# Mutating a minibinder against a DUF1257 protein

The target is a DUF1257 domain-containing protein from Leptolyngbyaceae, possibly a single domain of it.

Target sequence: MPPRGHFSTLRTPITDPQLLILSLEQLGLTVEREGDVRGLGQTVKADVVAVLKGDYDIGWSRNADGGFDMIADLWGLSKFQNHEELIKSIYSQYKQNASLI

Starting binder: SDEEEIRELLKKIFPDSPEDADEFFDLIMAILNGEAPGEPEEFSKNGITANLFDKNSIILFLTIFQVNYDDYVENADEIFDELKAAIRRYQ

Folding the sequences together gives this model.
Amino acid sequence: MPPRGHFSTLRTPITDPQLLILSLEQLGLTVEREGDVRGLGQTVKADVVAVLKGDYDIGWSRNADGGFDMIADLWGLSKFQNHEELIKSIYSQYKQNASLI
Amino acid sequence: SDEEEIRELLKKIFPDSPEDADEFFDLIMAILNGEAPGEPEEFSKNGITANLFDKNSIILFLTIFQVNYDDYVENADEIFDELKAAIRRYQ
């Protein structure tokens, strides 16, 4: 269910939702399961949601291939200070946690 | 030129589909040149849906898109860094 107008959906190398949740929590982010991803004027459902300060969130949902797609309003998310660094940190933390298993 | 640099770098991140590289190039150049009408420009190929407004949303998209290359492409970091830098400086 691709979001219209504002939301983007991108494939990621994430496959383990429990490792994703752990990684988000280790970064100090609030996590909701089966929650709403806030965007400009609308929300979409995702399997895992990082609830951010401000009005925009990041979500992930399992795709048909068994991995997870990232869902976010990229315009809105780009308003978050250090948004690039946040994204890089999430995936770096996930890779680190996956390497410990 | 700046446009040619961006186009060539985009071909490197879409190596199997020069048509997708050209389509994405046209989309981001419309945004960067201020030709977008005020609705986000949509790129929707291969299970990716990107809704882009401005330079910052393009940069963020590329950062997310890159995570799929870190494990499979040796020079991915350099390619994406060069592409994002070229986009940031585009006037």

All structures here are computer models, and every effect on binding is predicted from them rather than measured.

## Step 1: proline 40 to threonine, asparagine 68 to leucine

The binder's Pro40 grazes the target's His6, while Asn68 rests against the target's Thr12 and hydrogen-bonds to its Arg11 backbone. When these mutations are introduced, the predicted complex is about as tight, so the starting design remains the incumbent. Leu68 lies against the target's Leu10, Thr12 and Tyr91, and the binder's Tyr69 takes over the hydrogen bond. Other contacts lapse, perhaps cancelling any gain.

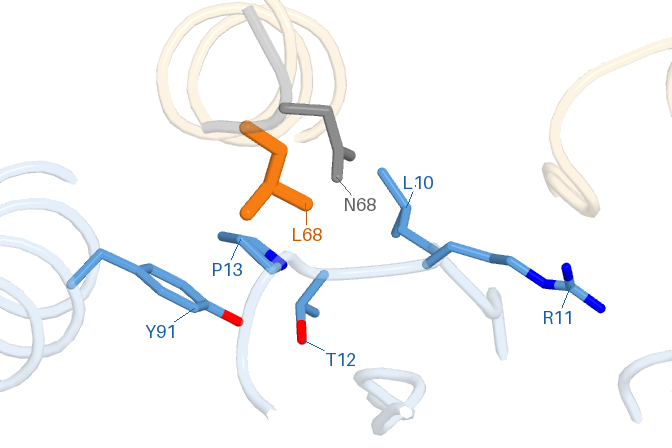
Asparagine 68 (old side chain, gray) to leucine (new, orange), with the target's Leu10, Arg11, Thr12 and Tyr91 in blue. In every panel, a dashed line is a polar contact in that particular model; some don't hold up in repeat predictions, and the text doesn't count them.

## Step 2: phenylalanine 61 to tryptophan, isoleucine 64 to histidine

Phe61 touches the target's Leu10 and Leu74, and Ile64 its Leu10, Met70 and Ile87. The pair leaves predicted binding much as it is, and is not kept. Trp61 retains the same partners, while His64 exchanges the target's Ile87 for a hydrogen bond to Tyr91. That bond may offset placing a polar ring on a greasy patch.

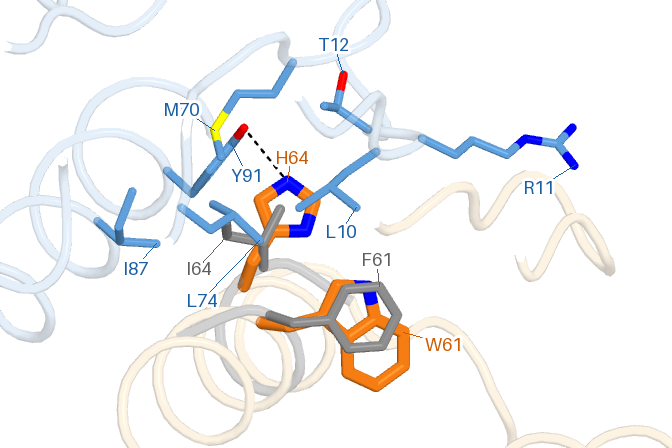
Isoleucine 64 to histidine and phenylalanine 61 to tryptophan, near the target's Leu10, Met70, Leu74 and Tyr91.

## Step 3: leucine 60 to phenylalanine, aspartate 70 to methionine

Leu60 nestles among the target's Leu74, Leu77, Ser78 and His83, and the binder's Asp70 forms a salt bridge with the target's Lys95. Under these mutations, the modelled interface becomes weaker. The bridge disappears, Phe60 reaches the target's Met70 and Ile87, and the binder's Ser57 and Phe61 come off Leu74. The larger ring may be displacing its neighbours.

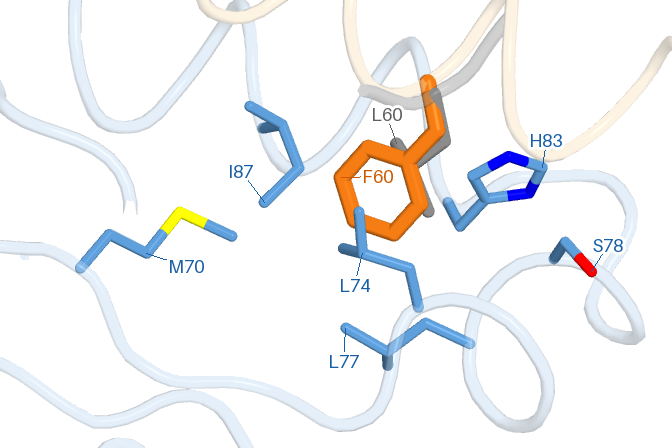
Leucine 60 to phenylalanine, among the target's Met70, Leu74, Leu77, His83 and Ile87.

## Step 4: alanine 50 to serine, isoleucine 59 to methionine, isoleucine 64 to phenylalanine

Ala50 brushes the target's Ser8, Ile59 leans on its Glu84, and Ile64 covers the patch around its Leu10. Predicted binding worsens, and the binder cannot be placed reliably. Phe64 may be too large where histidine was tolerated, but any of the three could be responsible.

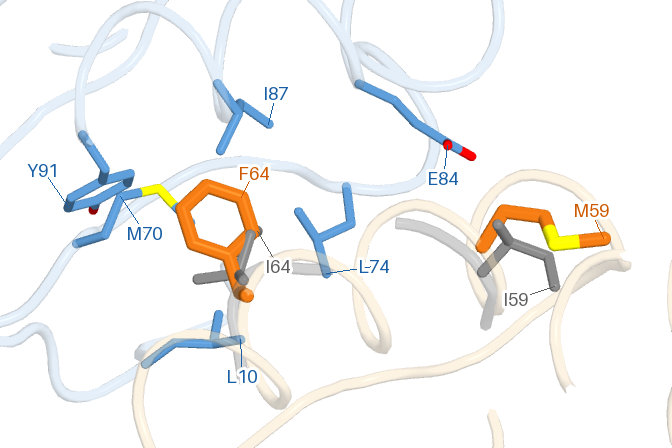
Isoleucine 64 to phenylalanine and isoleucine 59 to methionine, with the target's Leu10, Met70, Glu84 and Ile87.

## Step 5: aspartate 54 to leucine, isoleucine 59 to phenylalanine, isoleucine 64 to proline

Asp54, in a loop, skims the target's Trp75, and both isoleucines belong to the binder's third helix, which faces the target. With these mutations, the predicted complex is far weaker and its arrangement uncertain. Proline lacks the amide hydrogen a helix needs, making Pro64 the natural suspect.

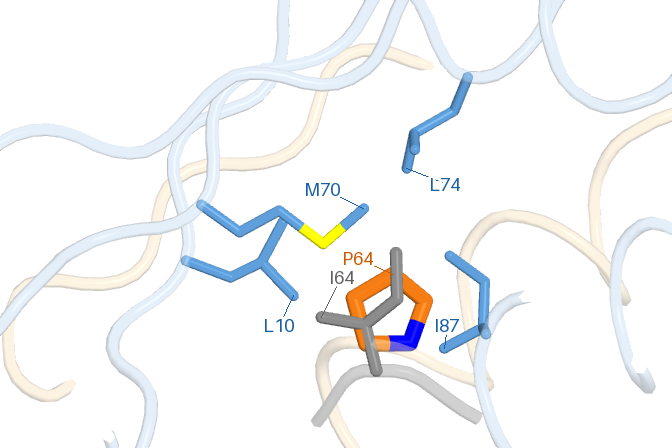
Isoleucine 64 to proline, laid onto the incumbent's pose beside the target's Leu10, Met70 and Ile87.

## Step 6: leucine 52 to isoleucine, leucine 60 to isoleucine

Both leucines meet the target's Leu74, Leu52 only faintly. These mutations leave predicted binding essentially unchanged, and the incumbent stays. The binder shifts: Ile60 touches the target's Leu74, His83 and Ile87, while the binder's second strand loses hydrogen bonds to the target's Phe7 and Thr9. Fresh packing elsewhere seems to compensate.

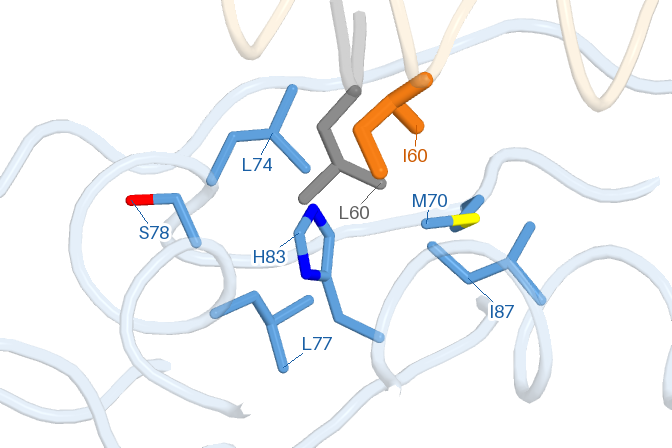
Leucine 60 to isoleucine, with the target's Leu74, Leu77, His83 and Ile87.

## Step 7: asparagine 51 to phenylalanine, serine 57 to proline

Asn51, on that strand, touches the target's His6 and hydrogen-bonds with its Phe7 and Ser8. Ser57 sits against the target's Leu74. The modelled interface becomes much weaker, with no dependable placement. Phe51 may not fit, or Pro57 may distort the start of the helix.

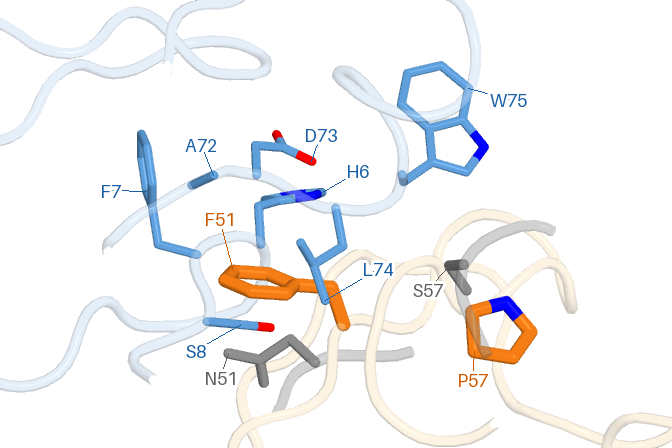
Asparagine 51 to phenylalanine and serine 57 to proline, overlaid on the incumbent's pose near the target's His6, Phe7 and Leu74.

## Step 8: leucine 52 to tryptophan, asparagine 56 to tyrosine, threonine 63 to lysine

Leu52 and Asn56 make only glancing contact, whereas Thr63 hydrogen-bonds to the target's Glu84 and touches its Ile87 and Lys88. Predicted binding worsens sharply, and the docking is unreliable. All three replacements add bulk, and Lys63 could also be repelled by the target's Lys88.

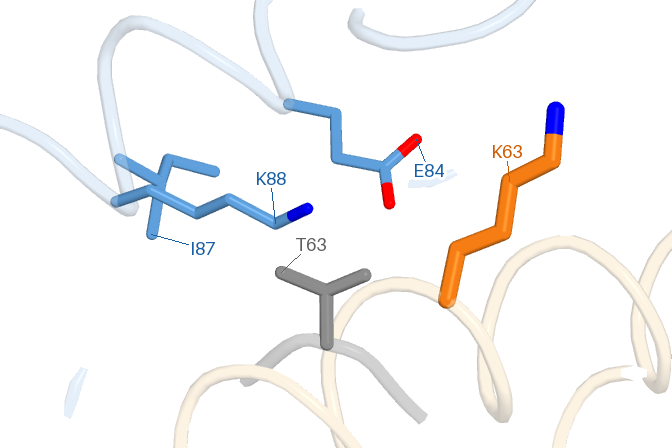
Threonine 63 to lysine, facing the target's Glu84, Ile87 and Lys88.

## Step 9: asparagine 51 to valine, valine 67 to glutamine

Asn51 lies along the target's His6 to Ser8, and Val67 touches its Pro13 and Tyr91. When these mutations are introduced, the predicted complex is far tighter, and this design becomes the incumbent. Val51 keeps the backbone bond to the target's Ser8 and fits against His6 and Phe7, while Gln67 retains only Tyr91. Compact, beta-branched valine suits a strand, which may explain the gain, although the two mutations are never separated.

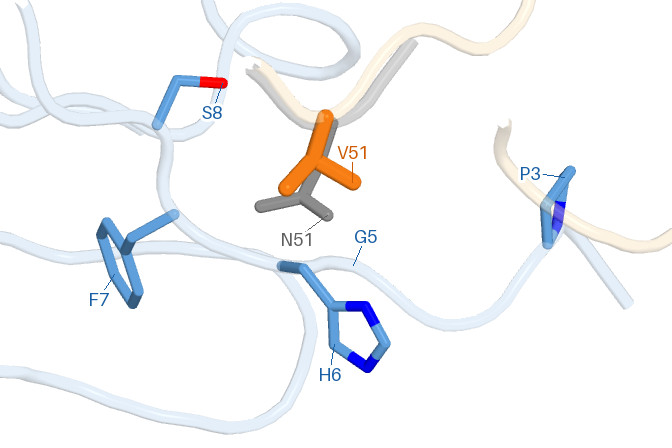
Asparagine 51 to valine, beside the target's His6, Phe7 and Ser8.

## Step 10: threonine 49 to asparagine, phenylalanine 53 to histidine, asparagine 56 to aspartate

Thr49 pairs backbone to backbone with the target's Thr9, Phe53 rests on its Trp75, and Asn56 grazes its Ser78. The trio strengthens predicted binding and is carried forward. Contacts at 49 and 56 are unchanged, but His53 holds the target's Trp75 while also touching and hydrogen-bonding to His6. A ring that can both pack and bond plausibly helps.

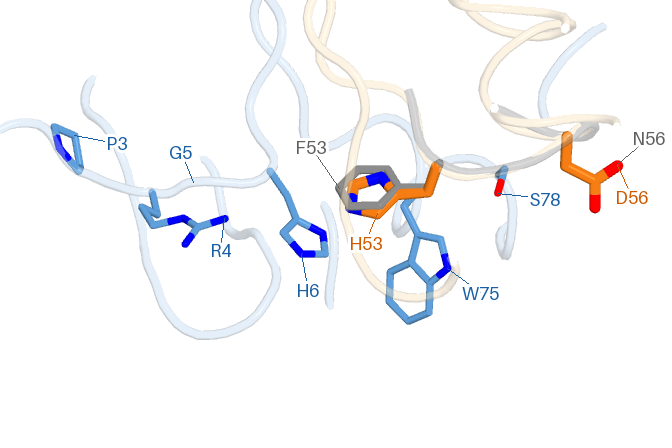
Phenylalanine 53 to histidine and asparagine 56 to aspartate, with the target's His6, Trp75 and Ser78.

## Step 11: glycine 47 to isoleucine, serine 57 to arginine

Gly47 sits in a loop skirting the target's Thr9 to Arg11, and Ser57 abuts its Leu74. Under these mutations, the modelled interface becomes far weaker. Ile47 makes no lasting contact. Arg57 reaches the target's Trp75, but the binder's His53 loses the target's His6, and Val51 loses Phe7. The long side chain may wedge this region apart.

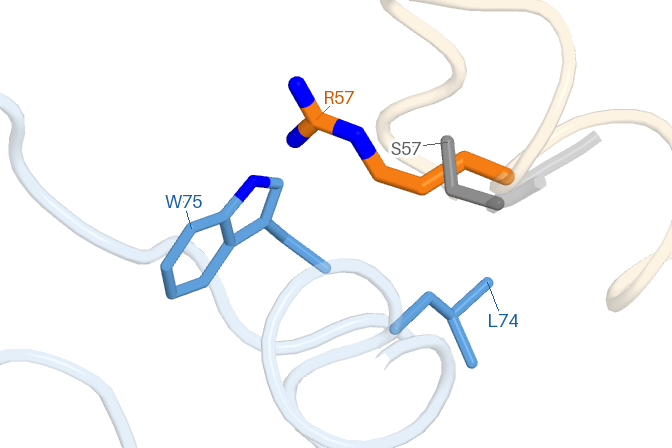
Serine 57 to arginine, against the target's Leu74 and Trp75.

## Step 12: valine 51 to leucine, threonine 63 to tyrosine

Val51 contacts the target's His6 and Phe7, and Thr63 its Ile87 and Lys88. Predicted binding falls steeply, leaving no trustworthy model of the complex. Together with steps 7 and 8, this suggests limited room at one or both positions.

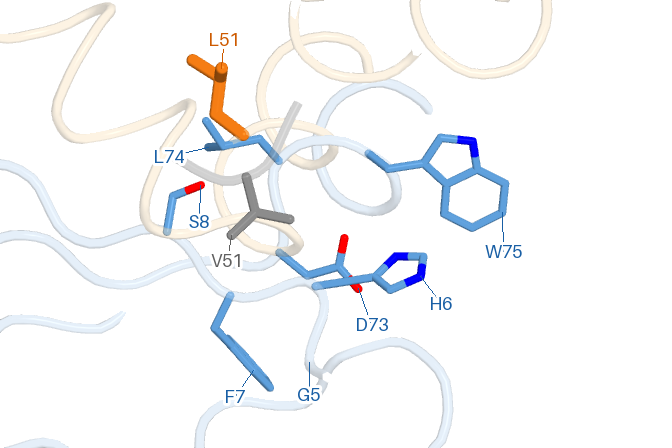
Valine 51 to leucine, superposed on the incumbent's pose near the target's His6, Phe7 and Ser8.

## Step 13: alanine 50 to methionine, isoleucine 59 to arginine

In the incumbent, Ala50 only just reaches the target's Ser8, and Ile59 its Glu84. With these mutations, the predicted complex is much weaker. Met50 adds no contact. Arg59 forms a salt bridge with the target's Glu84, but the binder's Asn68 loses its bond to the target's Arg11. An exposed ion pair may be worth too little to offset a reseated helix.

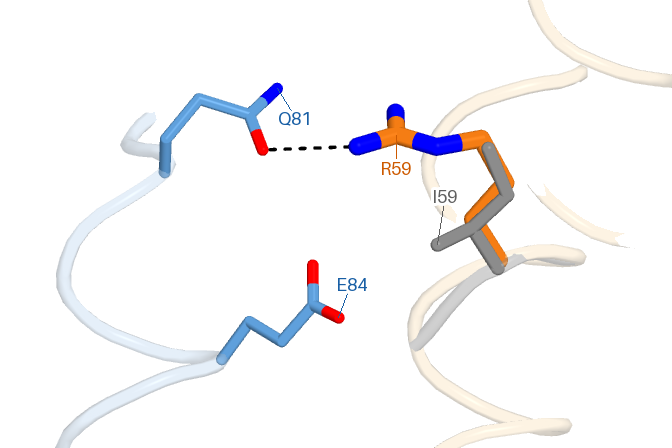
Isoleucine 59 to arginine, near the target's Gln81 and Glu84.

## Step 14: alanine 50 to aspartate, isoleucine 59 to leucine

The same marginal contacts with the target's Ser8 and Glu84 are in play. These mutations greatly weaken predicted binding. Leu59 finds no stable partner, Asp50 merely skims the target's His6 and Ser8, and the binder's Val51 loses its bond to Ser8. Aspartate is a poor strand former and may loosen the pairing.

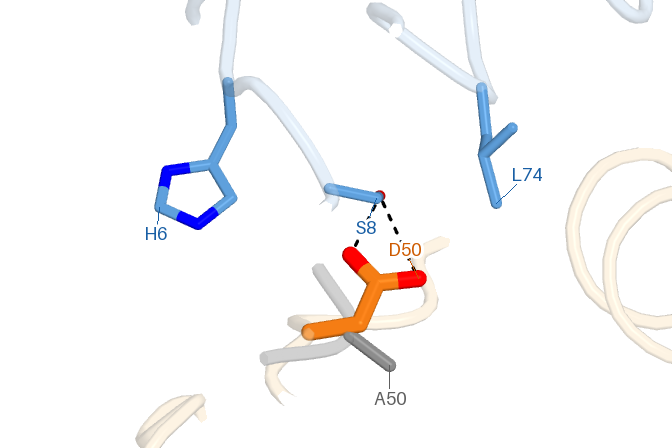
Alanine 50 to aspartate, with the target's His6, Ser8 and Leu74.

## Step 15: serine 57 to valine, phenylalanine 65 to methionine, lysine 84 to arginine

Ser57 touches the target's Leu74, Phe65 grazes its Leu10, and the binder's Lys84 lies near the like-charged Lys88 of the target. The modelled interface becomes far weaker, and the binder's position is doubtful. Every replacement of Ser57 so far accompanies a large loss, hinting at a tight space, though none is tested alone.

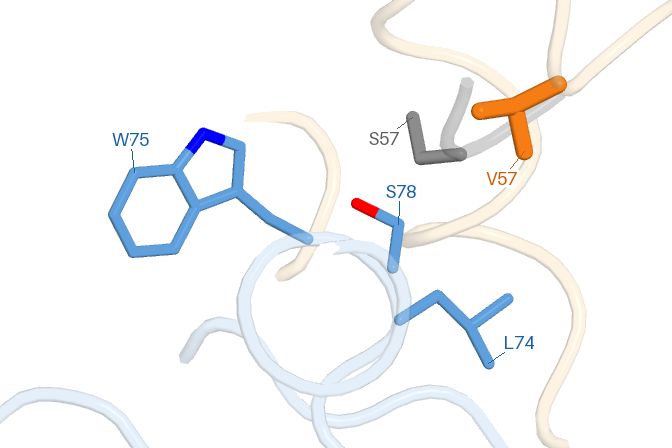
Serine 57 to valine, placed on the incumbent's pose beside the target's Leu74, Trp75 and Ser78.

## Step 16: glutamate 41 to glutamine, tyrosine 69 to phenylalanine

Neither Glu41, on the binder's first strand, nor Tyr69, on its third helix, consistently touches the target. Predicted binding improves, and both mutations are kept. The new residues also lack persistent contacts, so the interface offers no explanation.

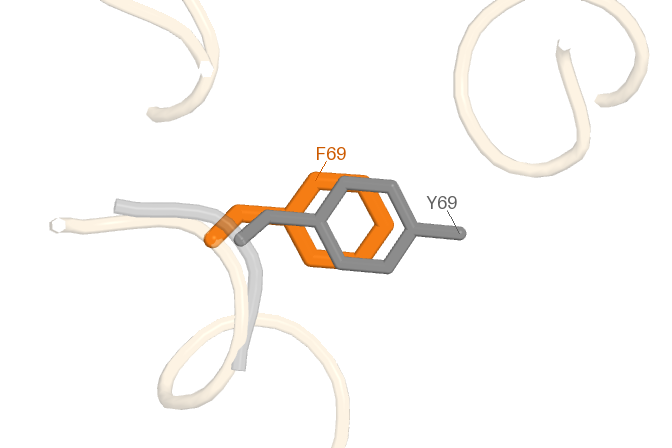
Tyrosine 69 to phenylalanine, with no target residue close enough to draw.

## What this target wants

The best design combines steps 9, 10 and 16. It is predicted to bind far better than the start, with a confidently modelled interface.

Final binder: SDEEEIRELLKKIFPDSPEDADEFFDLIMAILNGEAPGEPQEFSKNGINAVLHDKDSIILFLTIFQQNFDDYVENADEIFDELKAAIRRYQ

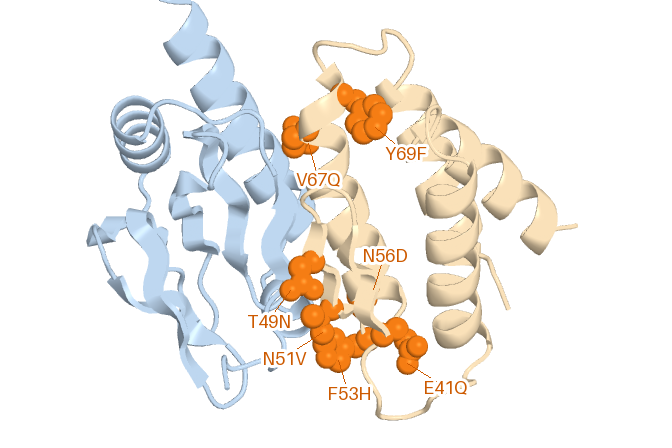
The final complex, with the target pale blue, the binder pale orange and the mutated side chains as orange spheres.

The predictions favor a strand paired with the target's edge, through backbone bonds from binder positions 47, 49 and 51 to the target's Arg11, Thr9 and Ser8. They favor compact valine at 51 and a hydrogen-bonding ring at 53, against the target's His6 and Trp75.

Alongside, the helix should cover the target's Leu10, Met70, Leu74 and Ile87 with hydrophobic side chains such as Leu60, Phe61 and Ile64, keeping small Ser57 and Thr63. Gln67 meets the target's Tyr91, and Asn68 bonds to its Arg11. At the rim, the binder's Glu42 pairs with the target's Arg4, and the binder's Lys84 and Arg88 with the target's Glu84.

The predictions disfavor proline in this helix, extra bulk at 51, 57 or 63, and replacing Ala50 or Ile59. Because the mutations always come in groups, each of these preferences remains an inference.